Notebook on a designed minibinder for a bacterial transcriptional regulator

The target is a transcriptional regulator from Aurantimonadaceae, and the sequence used here may be one domain of it. Every structure and every binding outcome below is computed, not measured in an experiment.

Target sequence: MSRLQHRDEHAFRTRAAERWGEVPDWVEELATLADMHGLKGAAQKIDRASSTVSQIISKTYRGDLPGIEERVRGALMGSVVDCPILGQIGRDRCLTEQVEPFRSTSAMRAQLYHACRGGCPHSRHTPAQTKGNSND

The starting design is a 94-residue helical protein.

Starting binder sequence: QKKFTKKEYEKLDELEDDIIDYLIKKFVKEKYGKEGETELQKILNDYYMYENGDKGFENLLKKYSYKEIKKILKDLKYKKSAYKLIKKAYKNLQ

In the modelled complex, two binder helices do most of the work. Helix 1 runs along the target's 48–52 stretch and reaches the loop at 60–64. There Tyr9 packs on target Arg62 and Gly63, Glu10 pairs with target Arg48, Asp13 and Asp17 hydrogen-bond around target Ser50 to Gln55, and Asp21 pairs with target Lys40. Helix 2 brings Tyr48 against target Leu39, Ser50 and Ser51, and Met49 against target Ala11 and Phe12. In the loop after it, Asp54 pairs with target Arg19. Each mutant is compared with the parent, the best design so far, which at first is this one.

The first mutant has glutamate in place of Asp17, lysine in place of Glu35 and glutamate in place of Lys67. It is a poorer predicted binder than the parent, which stays. Asp17, mid-helix 1, hydrogen-bonds target Ser50 and Ser51. The longer glutamate reaches target Lys40 and forms a salt bridge, but loses Ser51, and nearby Tyr9 and Asp13 lose packing. The new charge pair probably doesn't repay those losses. Positions 35 and 67 touch nothing steadily.

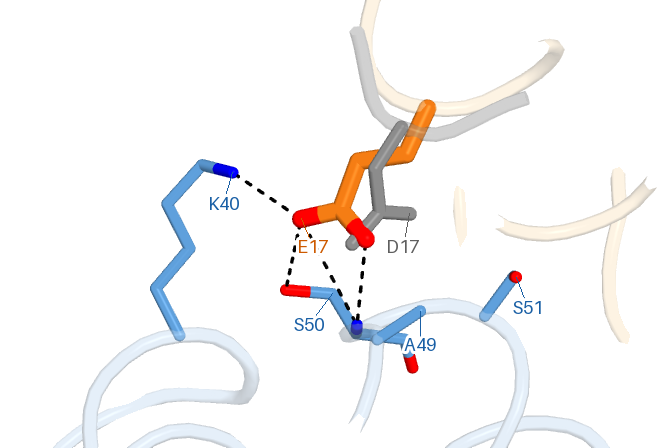
Glutamate in place of Asp17 (old side chain gray, new one orange), with target residues Lys40, Ala49, Ser50 and Ser51 in blue. In every panel, a dashed line is a polar contact in that particular model; the text counts only contacts that most of the models share.

The next mutant carries methionine in place of Asp17, glutamate in place of Gly53 and glutamate in place of Asp54. Predicted binding is greatly reduced, and the parent stays. Methionine still packs on target Ala49 and Ser50 but, having no polar group to offer, drops the serine hydrogen bonds. In the loop, both glutamates pair with target Arg19, and Glu53 also with target Arg15. The whole pose shifts, however, and Glu10 loses its salt bridge with target Arg48, so the added pairs may come at the cost of the original fit.

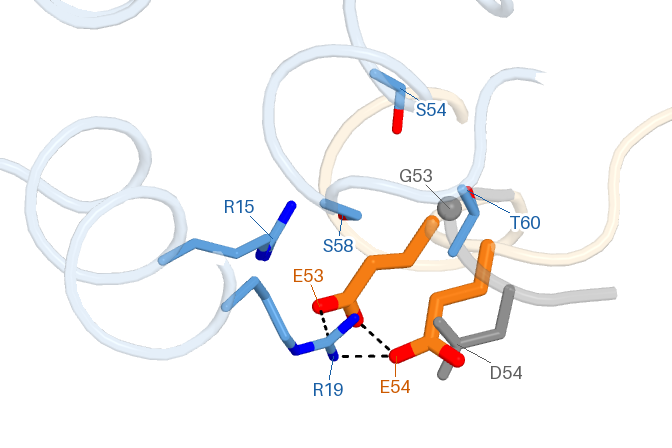
Glutamate in place of Gly53 and of Asp54, with target residues Arg15, Arg19, Ser54, Ser58 and Thr60.

Now alanine goes in place of Asp13, glutamine in place of Glu14 and glutamine in place of Asp46. This mutant ranks worse than the parent, which is kept. Asp13, on helix 1, hydrogen-bonds target Thr52 and Gln55 and packs on Ser51 and Thr52. Alanine is too small and nonpolar to replace that, and only grazes the surface. The other two positions have little contact in either version, so the lost polar side chain at 13 is the likelier cause, though the trial doesn't isolate it.

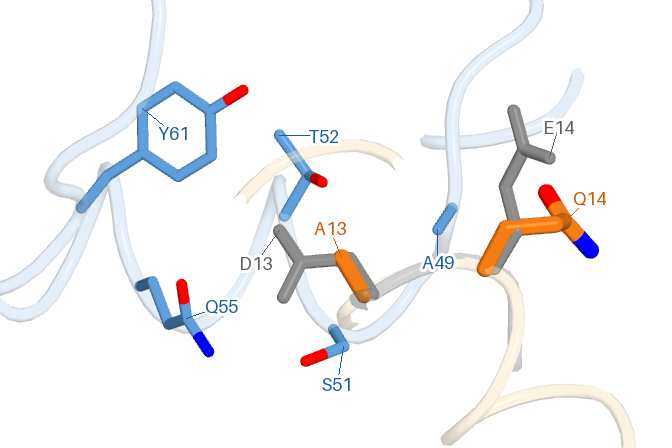
Alanine in place of Asp13 and glutamine in place of Glu14, with target residues Ala49, Ser51, Thr52, Gln55 and Tyr61.

The following mutant has threonine in place of Lys2, methionine in place of Tyr48 and arginine in place of Glu58. It is predicted to bind more weakly than the parent, which stays. Lys2, near the start of the chain, gives up its hydrogen bond to the backbone of target Arg62. Met48 keeps its packing on target Ser50 and Ser51 but loses Leu39, perhaps because it lacks tyrosine's broad ring. Arg58 makes no steady contact. Any of the three could contribute.

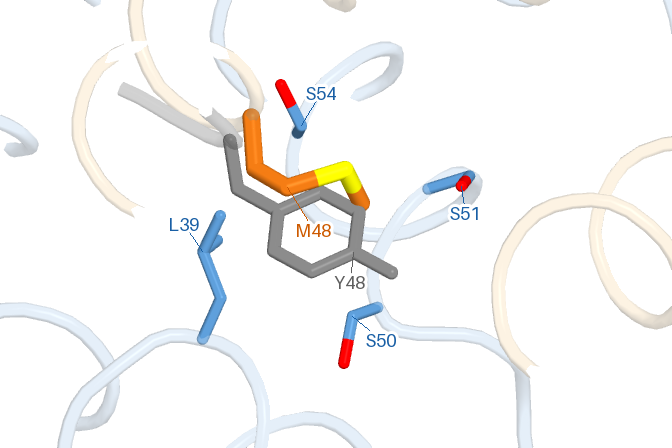
Methionine in place of Tyr48, with target residues Leu39, Ser50, Ser51 and Ser54.

Another mutant places glycine at Lys6, proline at Glu10 and leucine at Tyr48. It ranks far worse, and the parent stays. The model no longer settles on a trustworthy placement, so there are no new contacts to read. In the parent, Lys6 packs on target Gly63 and Asp64, and Glu10 pairs with target Arg48. Glycine and proline both disfavor helices, and here they fall within helix 1, which may be enough to upset the binding surface.

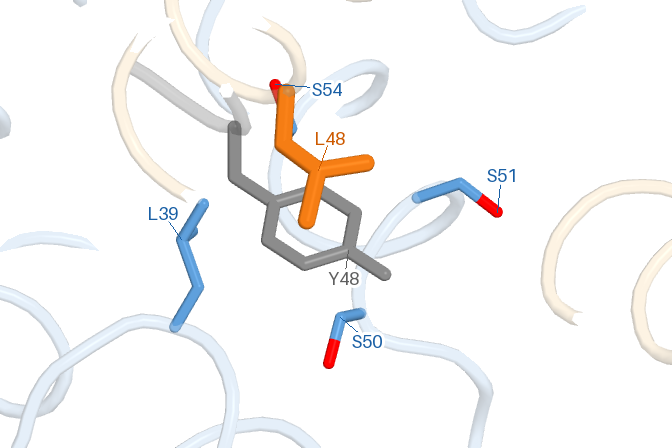
Leucine in place of Tyr48, with target residues Leu39, Ser50, Ser51 and Ser54.

Next come valine in place of Glu10, leucine in place of Asp17 and isoleucine in place of Tyr48. Predicted binding is again greatly reduced, with no reliable pose, and the parent is unchanged. Two acids that meet target Arg48 and the Ser50–Ser51 pair become greasy side chains, which can neither pair with a positive charge nor hydrogen-bond to serine. That is a plausible reason, but the three changes can't be separated.

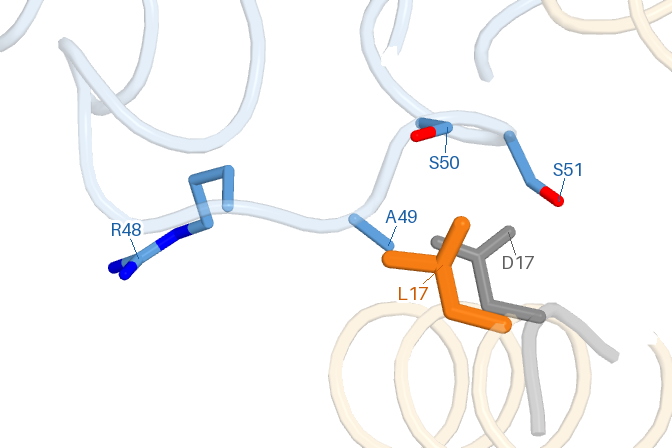
Leucine in place of Asp17, laid onto the earlier design's pose, with target residues Arg48, Ala49, Ser50 and Ser51.

The next mutant has glutamine in place of Asp13, glutamate in place of Asp17 and isoleucine in place of Asn52. It is a far poorer predicted binder, and the parent stays. Its placement can't be trusted either. Asn52, at the end of helix 2, hydrogen-bonds target Ser51 and Ser54 in the parent, something isoleucine's side chain cannot do. Gln13 and Glu17 are both longer than the aspartates they replace, so crowding may also matter.

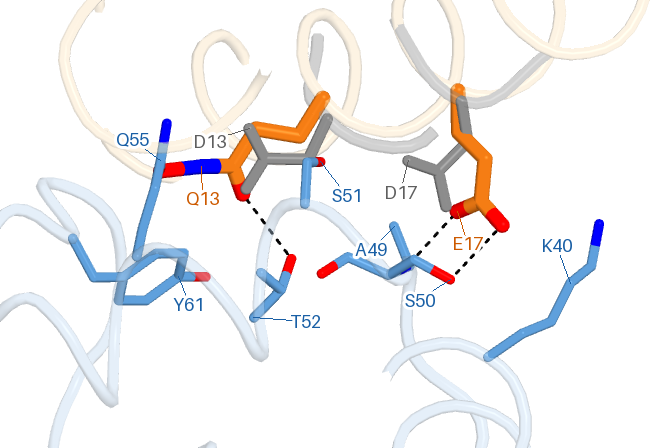
Glutamine in place of Asp13 and glutamate in place of Asp17, with target residues Lys40, Ala49, Ser50, Ser51, Thr52, Gln55 and Tyr61.

Here glutamate replaces Asp17 again, with leucine in place of Met49 and tryptophan in place of Tyr50. The mutant ranks far worse than the parent, which stays. Glu17 once more gains target Lys40 and loses Ser51. Leu49 packs on target Ala11 and Phe12 just as methionine does, while Trp50 gives up tyrosine's packing on target Arg3. These contact changes look modest beside so large a drop, and they don't fully explain it.

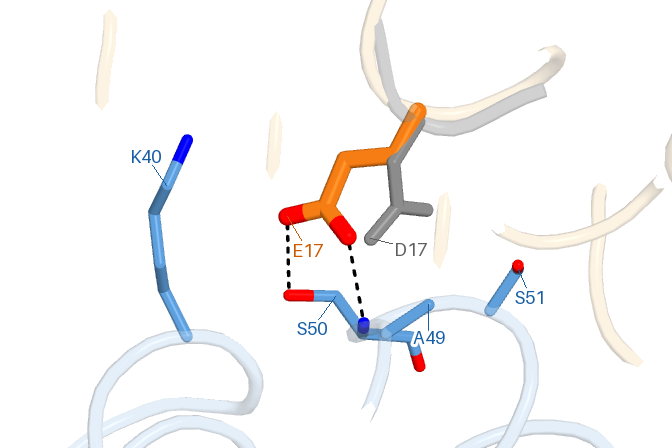
Glutamate in place of Asp17, with target residues Lys40, Ala49, Ser50 and Ser51.

Asparagine now goes in at three helix 1 positions, in place of Tyr9, Glu14 and Asp17. Predicted binding falls far below the parent's, the pose is unreliable, and the parent stays. Tyr9 normally lays its ring on target Arg62 and Gly63. Asparagine has no ring and much less surface, which probably hurts, but the trial cannot say how much belongs to position 17.

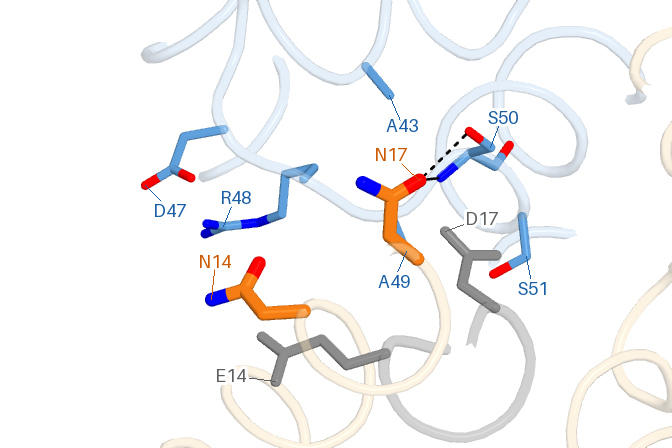
Asparagine in place of Asp17 and Glu14, with target residues Ala43, Asp47, Arg48, Ala49, Ser50 and Ser51.

The next mutant has asparagine in place of Asp13, aspartate in place of Asn45 and glutamate in place of Lys87. It is predicted to bind more tightly, and all three changes carry forward into a new parent. Asn13 keeps the hydrogen bonds to target Thr52 and Gln55. Asp45, on helix 2, now packs on target Phe12 and Gly38 and hydrogen-bonds to the backbone of Leu39. Glu10, itself unchanged, adds target Thr52 and Tyr61. Position 87 lies away from the target. The richer polar network is a likely reason, shared between 13 and 45.

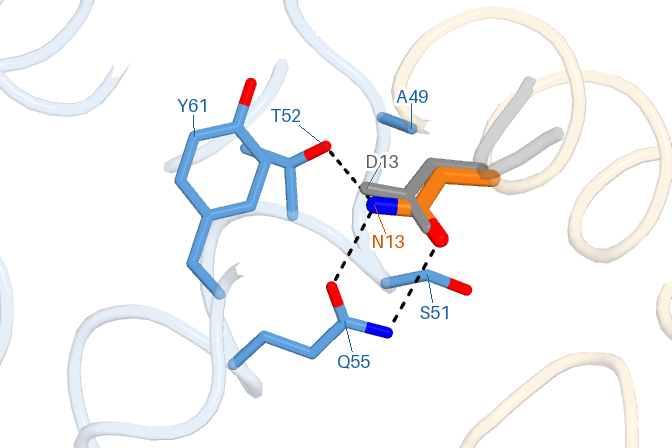
Asparagine in place of Asp13, with target residues Ala49, Ser51, Thr52, Gln55 and Tyr61.

On this parent, arginine replaces Tyr9, aspartate replaces Glu10 and serine replaces Asn52. The mutant ranks far worse, and the parent stays. Arg9 sits close to target Arg62, where like charges should repel. The shorter Asp10 keeps target Tyr61 but loses Arg48 and Thr52. Ser52 does gain a hydrogen bond to target Ser51, evidently not enough to compensate.

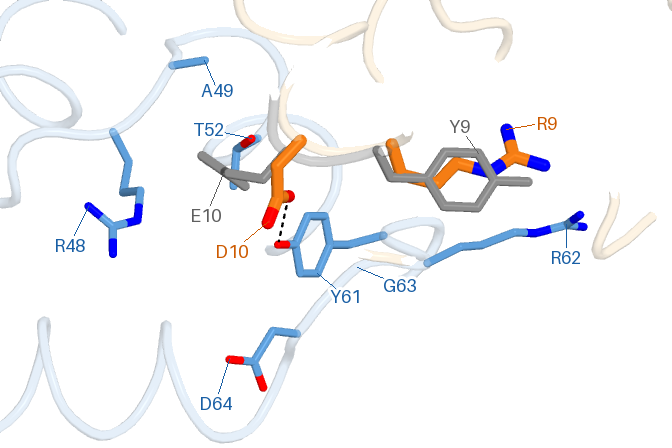
Aspartate in place of Glu10 and arginine in place of Tyr9, with target residues Arg48, Ala49, Thr52, Tyr61, Arg62, Gly63 and Asp64.

The next mutant carries methionine in place of Gln41, valine in place of Gly56 and tyrosine in place of Phe57. It is a poorer predicted binder, so the parent stays. All three positions make only light contact to begin with. Met41 leaves the target's 38–40 stretch, and unchanged neighbors suffer too: Asp45 loses target Gly38 and Met49 loses Ala11. A slight resettling of helix 2 would fit this, but its source isn't clear.

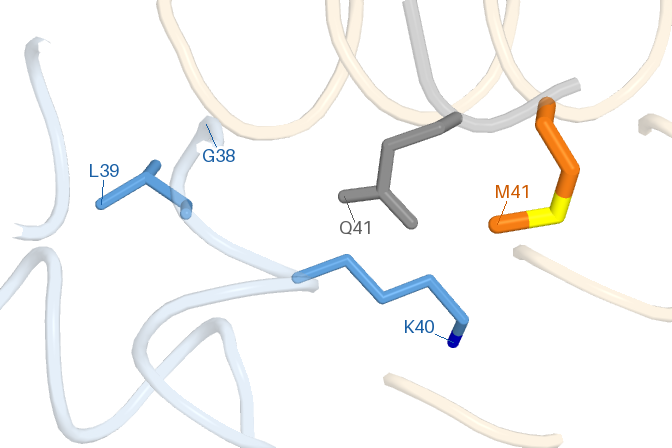
Methionine in place of Gln41, with target residues Gly38, Leu39 and Lys40.

Now aspartate goes in place of Tyr9, tryptophan in place of Gln41 and tryptophan in place of Tyr50. Predicted binding is greatly reduced, and the parent is kept. Both tryptophans gain contact, Trp41 with target Lys40 and Trp50 with target Ala11, Phe12 and Arg15. Meanwhile Glu10, Asp45 and Tyr48 each lose some packing. The bulky rings may be pushing better-placed residues aside.

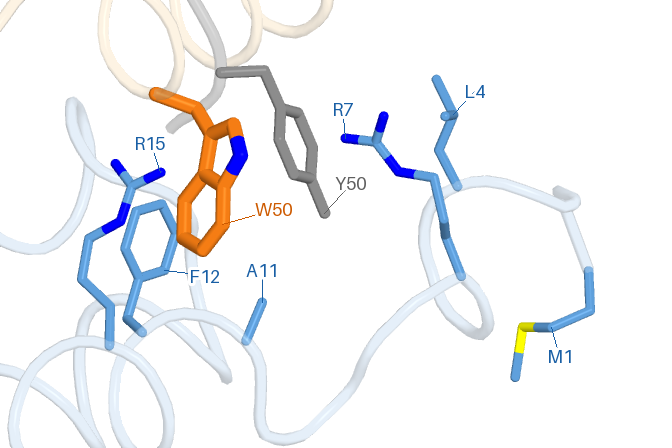
Tryptophan in place of Tyr50, with target residues Met1, Leu4, Arg7, Ala11, Phe12 and Arg15.

The following mutant has isoleucine in place of Lys2, arginine in place of Lys6 and proline in place of Asp17. It ranks far worse than the parent, which stays, and no dependable pose results. Proline in the middle of helix 1 is the likeliest culprit, since it tends to break helices and also removes the hydrogen bonds to target Ser50 and Ser51.

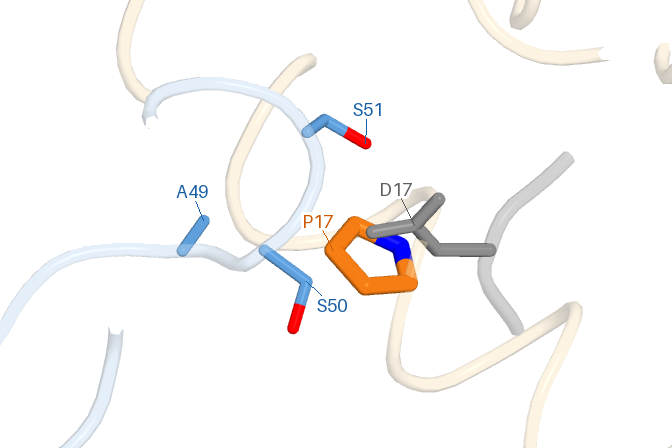
Proline in place of Asp17, with target residues Ala49, Ser50 and Ser51.

Next, aspartate returns in place of Asn13, with leucine in place of Lys42 and aspartate in place of Glu58. The mutant is predicted to bind more weakly, and the parent stays. Asp13 keeps its own hydrogen bonds, but Glu10 loses target Thr52 and Tyr61. Asp58, one carbon shorter, no longer holds its salt bridge with target Arg62. An extra negative charge beside Glu10 may disturb it, though the changes come together.

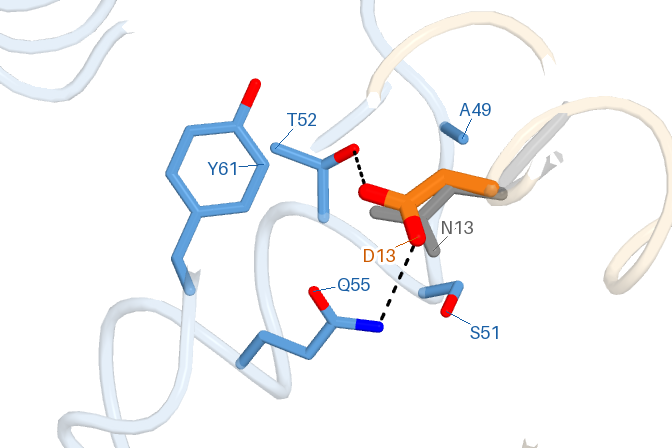
Aspartate in place of Asn13, with target residues Ala49, Ser51, Thr52, Gln55 and Tyr61.

The next mutant has serine in place of Asp17, leucine in place of Asn52 and glutamine in place of Glu58. Predicted binding is improved, and all three changes join the parent. Ser17 gives up packing on target Ala49 and Ser50 but keeps its hydrogen bonds to Ser50 and Ser51. Leu52 and Gln58 make no steady contact, and the salt bridge to target Arg62 is gone. Glu16 and Gln41 gain packing on target Ser51 and Gly38. A small polar side chain evidently suffices at 17, but the contacts alone don't account for the gain.

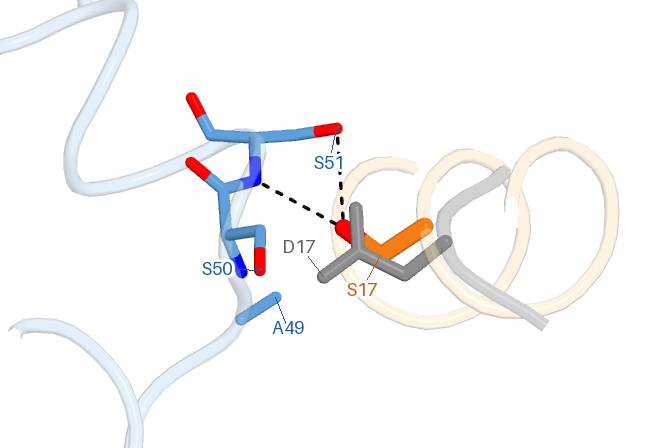
Serine in place of Asp17, with target residues Ala49, Ser50 and Ser51.

Another mutant puts aspartate in place of Asn13, aspartate in place of Ser17 and asparagine in place of Asp45. It ranks far worse, and the parent stays. Asn45 loses the salt bridge with target Arg7, as expected when a charged side chain becomes neutral. Glu10 again loses target Thr52 and Tyr61, while Asp17 regains its packing on Ala49 and Ser50. The three reversals cannot be weighed separately.

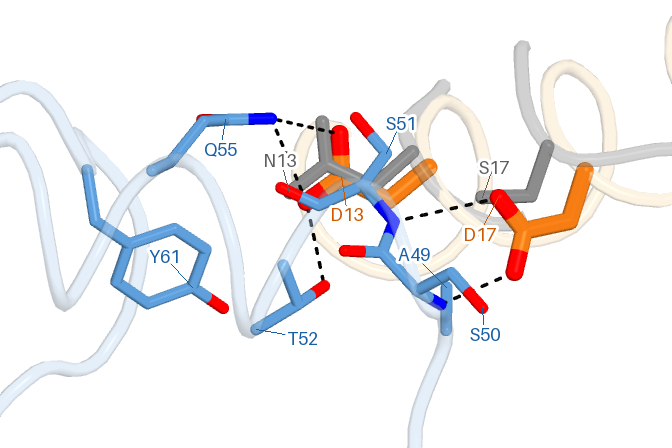
Aspartate in place of Asn13 and Ser17, with target residues Ala49, Ser50, Ser51, Thr52, Gln55 and Tyr61.

The best design is therefore the parent just used. It differs from the start by Asn13, Ser17, Asp45, Leu52, Gln58 and Glu87, and is a better predicted binder than the starting design.

Final binder sequence: QKKFTKKEYEKLNELESDIIDYLIKKFVKEKYGKEGETELQKILDDYYMYELGDKGFQNLLKKYSYKEIKKILKDLKYKKSAYKLIEKAYKNLQ

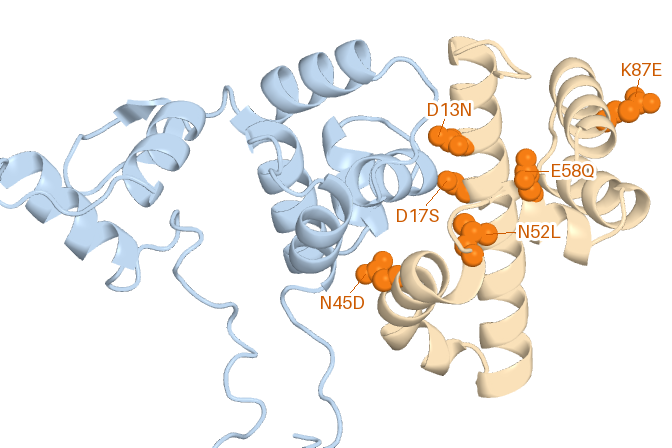
The whole final complex, target pale blue and binder pale orange, with the side chains that differ from the start as orange spheres.

What the predictions favor is a binder that matches a polar, largely basic surface. On helix 1, they favor an aromatic ring at 9 over target Arg62, and glutamate at 10 for target Arg48, Thr52 and Tyr61. Position 13 wants a side chain that hydrogen-bonds to target Thr52 and Gln55, with asparagine preferred in this setting. Position 17 wants a short polar one for Ser50 and Ser51. Serine is in the best design, while glutamate, asparagine, greasy residues and proline all appear in poorer mutants. On helix 2, aspartate at 45 suits target Arg7 and the Leu39 backbone, tyrosine at 48 covers Leu39 and the serines, and methionine at 49 meets Ala11 and Phe12. Asp21 and Asp54 keep salt bridges with target Lys40 and Arg19 in the final model, though position 21 is never varied.

The things to avoid are greasy replacements for the polar residues of helix 1, proline within that helix, positive charge near target Arg62, and added bulk that gains contacts while disturbing neighbors. Because changes always come in threes, these remain leanings, not proofs, for any single position.